Substitutions in an antibody Fv against a Pseudomonas DUF2622 domain-containing protein

The target is a DUF2622 domain-containing protein from Pseudomonas.

Target sequence: MANYLVRVELFRANGEDYNDLHEKMAVLGLDRKVLFSDGKYYKLPIGTYFGSSNLEPGSLRDAVRSAADPLSSPRDASIFVCKSEDWSAFLYED

Starting Fv, with heavy (H:) and light (L:) chains each numbered sequentially: VH: EVQLVESGGGLVQPGGSLRLSCAASGFTVSSSAMSWVRQAPGKGLEWVSVIYSGGKIYYADSVKGRFTISRHNSKNTLYLQMNSLRAEDTAVYYCARLQMGFDVWGQGTTVTVSS VL: DIVMTQSPSFLSASVGDRVTITCRASQGDIVYFLAWYQQKPGKAPKLLIYAASILESGVPSRFSGSGSGTEFTLTISSLQPEDFATYYCQQSYNISAFTFGQGTKLEIK

Computed backbone of the complex, before any changes:
């Protein structure tokens, strides 16, 4: 089990496409918010997701591709997957 | 301890209505995708409806227009309003949390639709 | 909708046997969205495996999952008395319409 930060950019996508992306990512355990030490959730920037997974980075990338590519046209989605051992942020409460 | 507890099942005539409740503890309903799944006597599992954390809702074709999924965040409770009930809606109704699979299930509540 | 077809529908086996259950999807490449459940009579289903091959916490290591494309398998390497149950595969690739296989009932021989 590792924590992941995942950044996804859809091409020629509207707000509805990004809402659909959020739902698909949620199925993968990737959320648009992070839990801070104060016990509250804070919202990540658009196209940015955080969560835990037992998948290796390459497998998680491929899972995210399956979710994102149908929403991105004419280019496939840009996807970056990074294991996160520690993080720090300035974010607004969700 | 993560737990889901369904209630509100019972006997109802065709064309009638029921409202099912699913009380959650150990996690926040509004932070998860939540679903209803049913099982007719002696049959397999059939997905009914989902509400995602962002509020997007989907229904199985067999219940569209008759069933309404909702949640009450301050009560930490998921609901299923079932209208225009038919004999084929007779089943055990489970609420479940979706995280890479349905990882938490309630015990189920039984709905019987019969004259 | 993505149709999930399990094989076999019924299986009779003895304690200690190796058992394989197959699930076929009507459209491809759902591996990361494929889950397996165990259900005992009168009980709610229990998640065993997600993403086709990842064991849920607390599931015994005799359970394993594999597959790719449209074909997936659940394997129990050495059956125990508590493993006699009905098993379901399920897909969450289509976020607007989840579907289950028809189930495989595993009975004691």
């Amino acid at each position: 089990m590792a924590n992941y930060l995942v950044r996804v950019e859809l091409f020629r996508a509207n707000g509805e496409d990004y809402n659909d992306l959020h739902e698909k990512m949620a199925v993968l355990g990737l959320d648009r918010k992070v839990l801070f030490s104060d016990g509250k959730y804070y919202k990540l920037p658009i196209g940015t997701y955080f969560g835990s997974s037992n998948l290796e980075p390459g497998s998680l990338r491929d899972a995210v591709r399956s979710a994102a590519d149908p929403l991105s046209s004419p280019r496939d989605a840009s996807i970056f997957v990074c294991k996160s051992e520690d993080w720090s942020a300035f974010l607004y409460e969700d | 301890e993560v737990q889901l507890v369904e209630s509100g099942g019972g006997l109802v005539q065709p064309g009638g209505s029921l409202r099912l409740s699913c009380a959650a503890s150990g996690f926040t309903v509004s932070s998860s995708a939540m679903s209803w799944v049913r099982q007719a006597p002696g049959k397999g599992l059939e997905w009914v409806s989902v509400i995602y954390s962002g509020g997007k809702i989907y229904y199985a074709d067999s219940v569209k227009g008759r069933f309404t999924i909702s949640r009450h965040n301050s009560k930490n409770t998921l609901y299923l309003q079932m209208n225009s009930l038919r004999a084929e809606d007779t089943a055990v109704y489970y609420c479940a949390r979706l995280q890479m699979g349905f990882d938490v299930w309630g015990q189920g509540t039984t709905v019987t639709v019969s004259s | 909708d993505i149709v999930m077809t399990q094989s076999p529908s019924f299986l009779s086996a003895s304690v200690g046997d190796r058992v394989t259950i197959t699930c076929r999807a009507s459209q491809g490449d759902i591996v990361y969205f494929l889950a397996w459940y165990q259900q005992k009579p009168g009980k709610a289903p229990k998640l065993l495996i997600y993403a086709a091959s990842i064991l849920e916490s607390g599931v015994p290591s005799r359970f394993s999952g594999s597959g790719s494309g449209t074909e997936f398998t659940l394997t129990i390497s050495s059956l125990q008395p508590e493993d006699f149950a009905t098993y379901y595969c399920q897909q969450s690739y289509n976020i607007s319409a989840f579907t289950f296989g028809q189930g495989t009932k595993l009975e004691i021989k």

All structures and effects on binding described here are computed predictions, and none has been measured at the bench.

1. H:Y52K, in CDR-H2, gives a poorer predicted binder than the starting design. The tyrosine rests against target E23, so a lysine might seem a natural partner for that acidic side chain. However, the mutant cannot be placed reliably on the target, which leaves no new contacts to explain the result. The starting design remains the baseline.

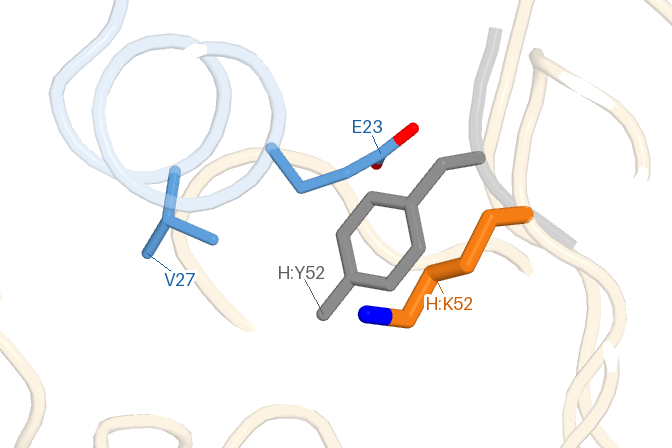
H:Y52K near target E23 and V27, with the old side chain in gray, the new one in orange and target residues in blue. Here and below, any dashes link polar atoms that lie close in one sampled model; the text counts only contacts that most of the models share.

2. H:A33I, in CDR-H1, makes a far better predicted binder. The alanine has no consistent contact with the target, whereas isoleucine reaches A26 and V27 on a target helix. The larger branched side chain probably helps by covering nonpolar surface that a methyl group cannot reach. Elsewhere, the backbone of L:D29 gains a hydrogen bond to target S66. This mutant becomes the baseline.

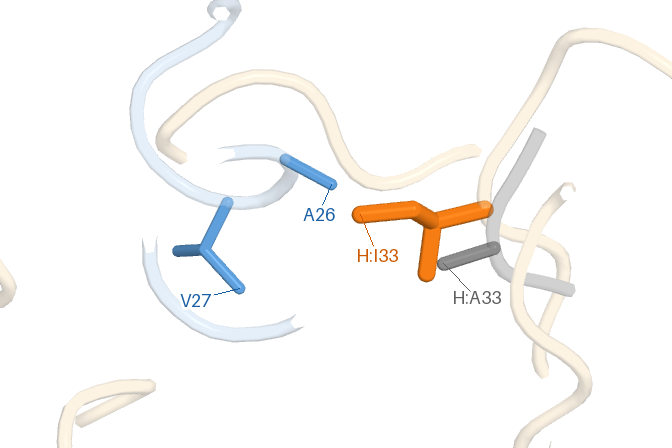
H:A33I with target A26 and V27.

3. With L:Y32L and L:F33L together in CDR-L1, the Fv is a far poorer predicted binder. In the baseline, L:Y32 lies against target S59, D62 and A63, while L:F33 covers target V27 and L28. With two leucines, no dependable binding arrangement emerges. Leucine is hydrophobic but lacks the broad face of a ring, which may matter at either position or both. Neither substitution is kept.

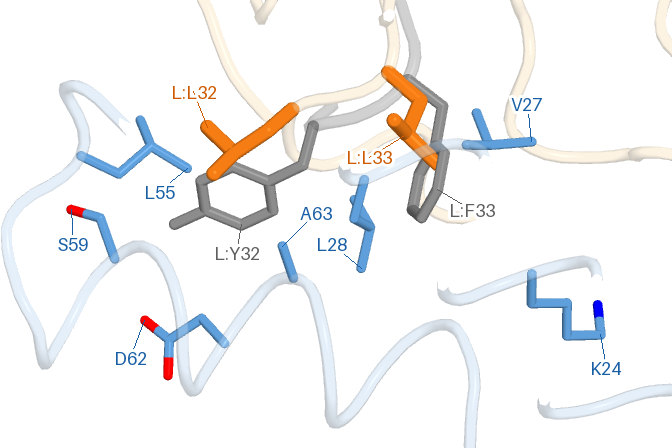
L:Y32L and L:F33L with target K24, V27, L28, L55, S59, D62 and A63.

4. Combining H:Y52E and H:Y58Q in CDR-H2 yields a poorer predicted binder. The glutamate still touches target E23 but brings two negative charges close together, and the glutamine loses the tyrosine's faint contact with target D20. Either could be responsible. H:K56 gains salt bridges to target D20 and E23, and the L:Y93 backbone gains a hydrogen bond to target K24, but these evidently do not compensate. The baseline stands.

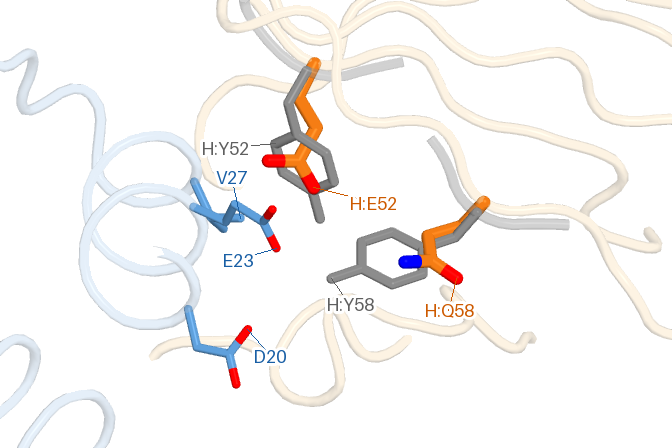
H:Y52E and H:Y58Q with target D20, E23 and V27.

5. H:Q99N, in CDR-H3, leaves predicted binding about the same. Glutamine only grazes target V27, and the shorter asparagine grazes target V27 and G29. Exchanging one amide for another at such a marginal contact probably changes too little to matter, and the baseline keeps glutamine.

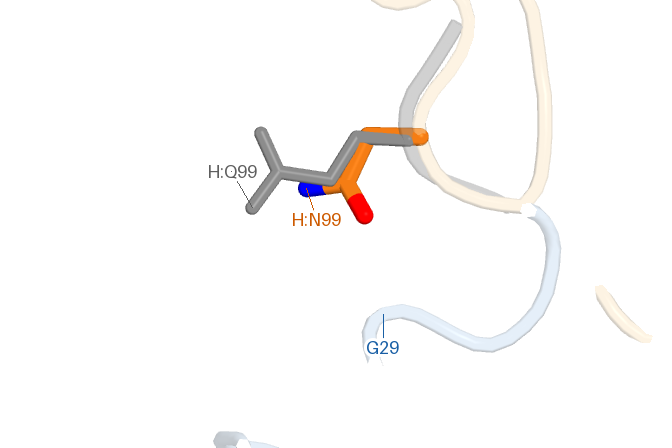
H:Q99N with target G29.

6. L:Y32L on its own is a far poorer predicted binder. The tyrosine that covers target S59, D62 and A63 is gone, and again the Fv has no reliable placement. This substitution is therefore enough to cause a large loss like that of mutant 3, although it tells us nothing about L:F33L alone. It is discarded.

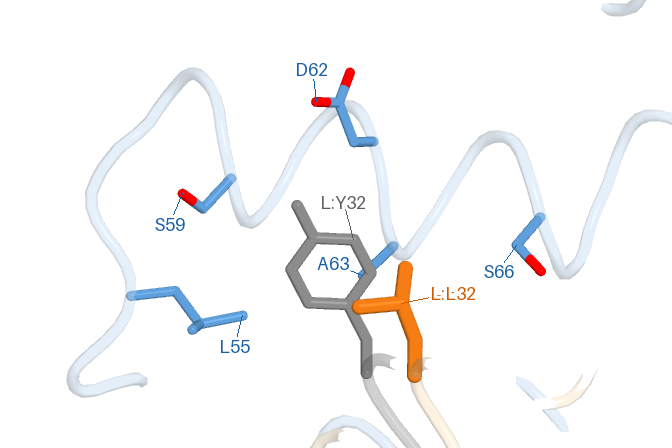
L:Y32L with target L55, S59, D62, A63 and S66.

7. L:Y32F produces a predicted binder on a par with the baseline. Phenylalanine sits against the same target residues as tyrosine: S59, D62 and A63. Taken with the leucine result, this suggests that the flat aromatic ring is what suits this stretch of helix and that the hydroxyl is dispensable. The tyrosine stays.

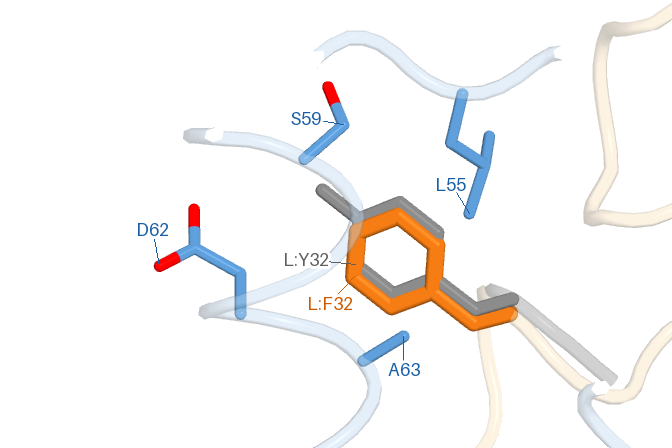
L:Y32F with target L55, S59, D62 and A63.

8. The mutant carrying H:Y52K and L:F33Y is a far poorer predicted binder. The lysine now forms a salt bridge with target E23, and the new tyrosine keeps the contacts with target V27 and L28 while adding a hydrogen bond to the backbone of target A63. These contacts look favorable and do not explain the loss. Burying a hydroxyl may be costly, but H:Y52K is already unfavorable in mutant 1, so L:F33Y cannot be singled out. Both are dropped.

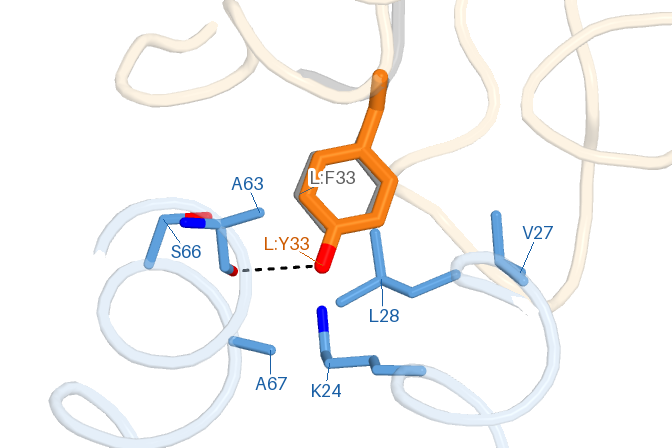
L:F33Y with target K24, V27, L28, A63, S66 and A67.

9. Pairing L:F33R with L:S92W, in CDR-L3, results in a far poorer predicted binder. In the baseline, the phenylalanine covers target V27 and L28, and the serine just brushes V27. The mutant's position on the target is too uncertain to assign contacts. A charge against nonpolar residues and a bulky tryptophan in a serine's space are both plausible causes. The baseline is unchanged.

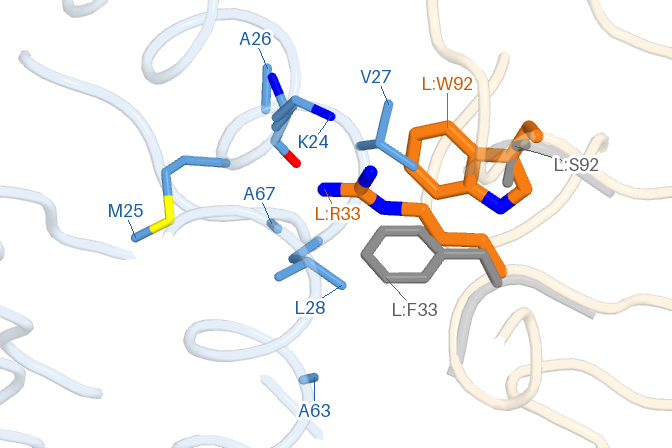
L:F33R and L:S92W, laid onto the earlier design's pose, with target K24 through L28, A63 and A67.

10. L:I95T, in CDR-L3, gives a better predicted binder. The isoleucine lies against target D20, E23 and K24, a highly charged setting for a hydrocarbon side chain. Threonine stays against E23 and K24 and adds a hydrogen bond to E23, so it probably matches this polar surface better. L:F33 and L:Y93 also settle against target K24, and the L:Y93 backbone hydrogen bonds to it, while the bond from L:D29 to target S66 is lost. The substitution joins H:A33I in the baseline.

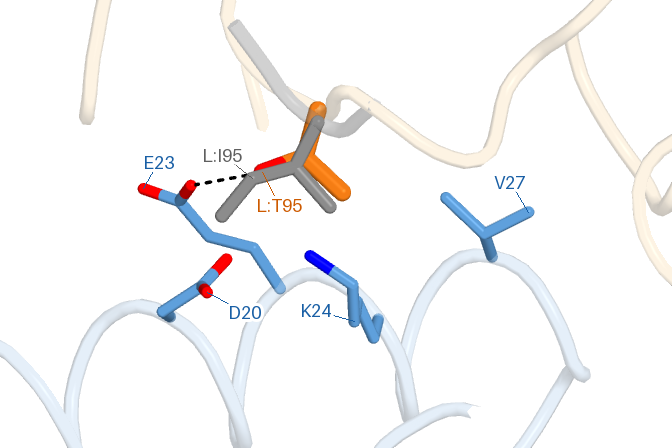
L:I95T with target D20, E23, K24 and V27.

11. Adding L:D29G in CDR-L1 and L:S96K in CDR-L3 makes the Fv a better predicted binder. Both the aspartate and its glycine replacement only skim target S66. The serine has no stable contact, but the lysine forms salt bridges with target D20 and E23, about a helical turn apart. That charge pairing is the more visible explanation, although the glycine could contribute by removing a negative charge or relaxing the loop. Neither is tested alone, and both are carried forward.

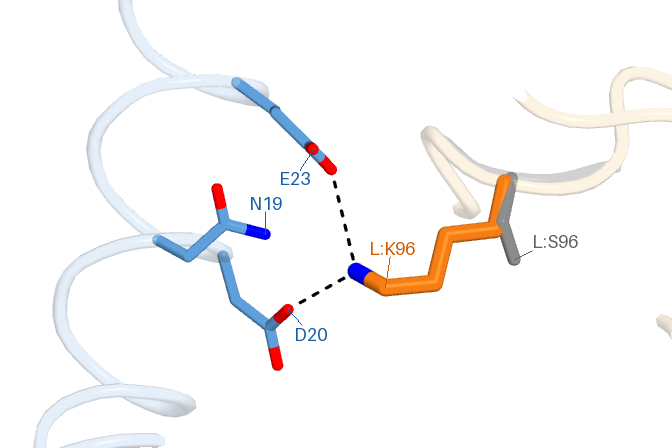
L:S96K with target N19, D20 and E23.

12. H:S31V, in CDR-H1, is neither a better nor a poorer predicted binder. Serine already contacts target Y41, and valine extends this to target K33, also in a strand. The added contact brings no clear benefit, so the baseline retains serine.

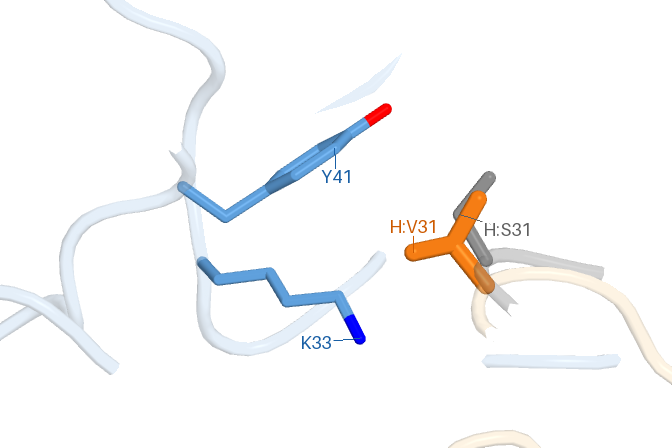
H:S31V with target K33 and Y41.

13. L:Y93H, in CDR-L3, turns the baseline into a poorer predicted binder. Histidine preserves the main-chain hydrogen bond to target K24, but loses the tyrosine's packing against that residue and its hydrogen bond to the backbone of target S66. The shorter side chain probably cannot span the two sites. Also lost are the hydrogen bond from H:S53 to target K33 and the contacts of L:Y32 with target S59 and L:F33 with target K24. The tyrosine is kept.

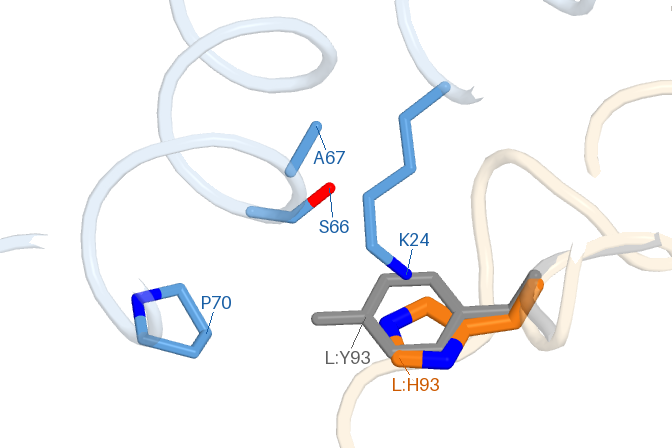
L:Y93H with target K24, S66, A67 and P70.

14. H:Y58T together with L:A51T, in CDR-L2, is a poorer predicted binder. In the current baseline, H:Y58 hydrogen bonds to target N19 and E23 and rests on E23, whereas threonine makes no lasting contact. L:A51T firms up a light touch on target L55. Elsewhere, H:M100 also reaches target L55 and H:K56 gains a salt bridge to target E23, but H:S53 loses target K33 and L:Y32 loses target S59. Removal of the tyrosine's interactions is a likely cause, though it is not isolated. Neither substitution is retained.

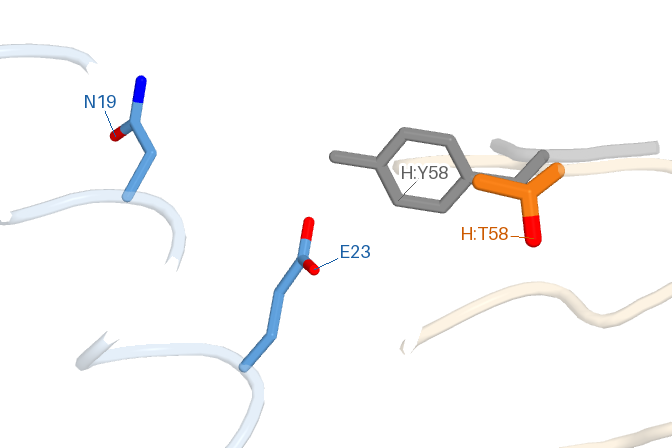
H:Y58T with target N19 and E23.

15. With H:Y52E and the CDR-L2 substitution L:I54T, predicted binding is essentially unchanged. Glutamate keeps the tyrosine's contact with target E23 despite their like charges, and threonine only grazes target L55, where isoleucine fits closely. Both changes look unfavorable, so the contacts do not account for the neutral result. It does caution against blaming mutant 4 on charge repulsion alone. The baseline stays as it is.

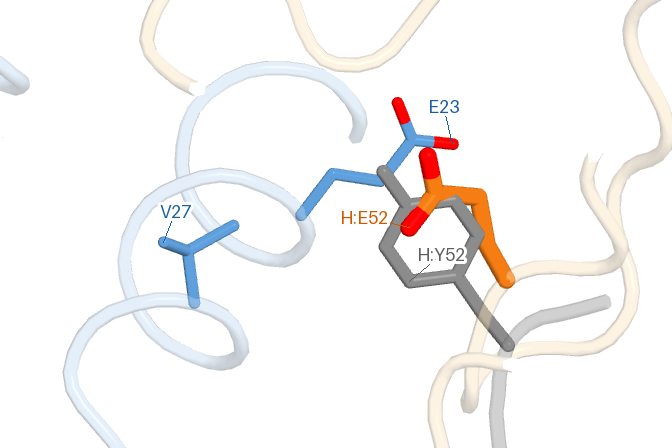
H:Y52E with target E23 and V27.

The best design overall is mutant 11, which carries H:A33I, L:D29G, L:I95T and L:S96K. It is a far better predicted binder than the starting Fv, and its interface is modelled with confidence.

Final sequence: VH: EVQLVESGGGLVQPGGSLRLSCAASGFTVSSSIMSWVRQAPGKGLEWVSVIYSGGKIYYADSVKGRFTISRHNSKNTLYLQMNSLRAEDTAVYYCARLQMGFDVWGQGTTVTVSS VL: DIVMTQSPSFLSASVGDRVTITCRASQGGIVYFLAWYQQKPGKAPKLLIYAASILESGVPSRFSGSGSGTEFTLTISSLQPEDFATYYCQQSYNTKAFTFGQGTKLEIK

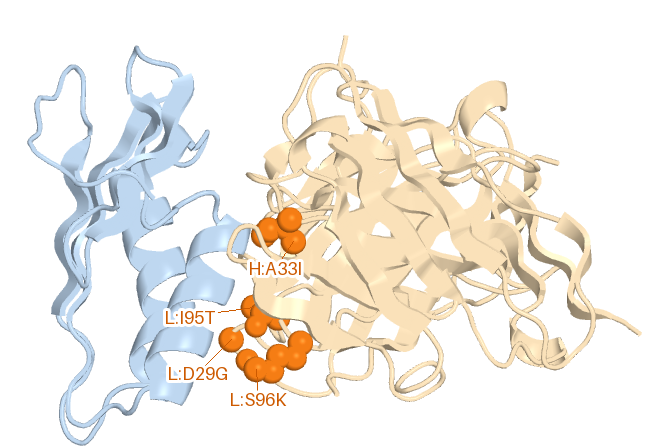
The final complex, with the target in pale blue, the binder in pale orange and side chains that differ from the start as orange spheres.

Against this target, the predictions favor nonpolar cover for target A26, V27 and L28. Isoleucine at H:33 brings the largest gain, alongside contacts from L:F33, H:L98 and H:M100, whose backbone also hydrogen bonds to that of target V27. They favor an aromatic ring, tyrosine or phenylalanine, at L:32 against target S59, D62 and A63, and tyrosine at L:93 to link target K24 and S66. Around target N19, D20 and E23, the preferred design offers hydrogen bonds and a well-placed positive charge, with tyrosine at H:58, threonine at L:95 and lysine at L:96 (tested only with glycine at L:29).

The predictions argue against leucine at L:32, histidine at L:93 and lysine at H:52. Every mutant replacing L:F33 or H:Y58 also fares worse, although each includes a second substitution. A new salt bridge is not enough to recommend a design, since several mutants gain one to target E23 and are still poorer predicted binders.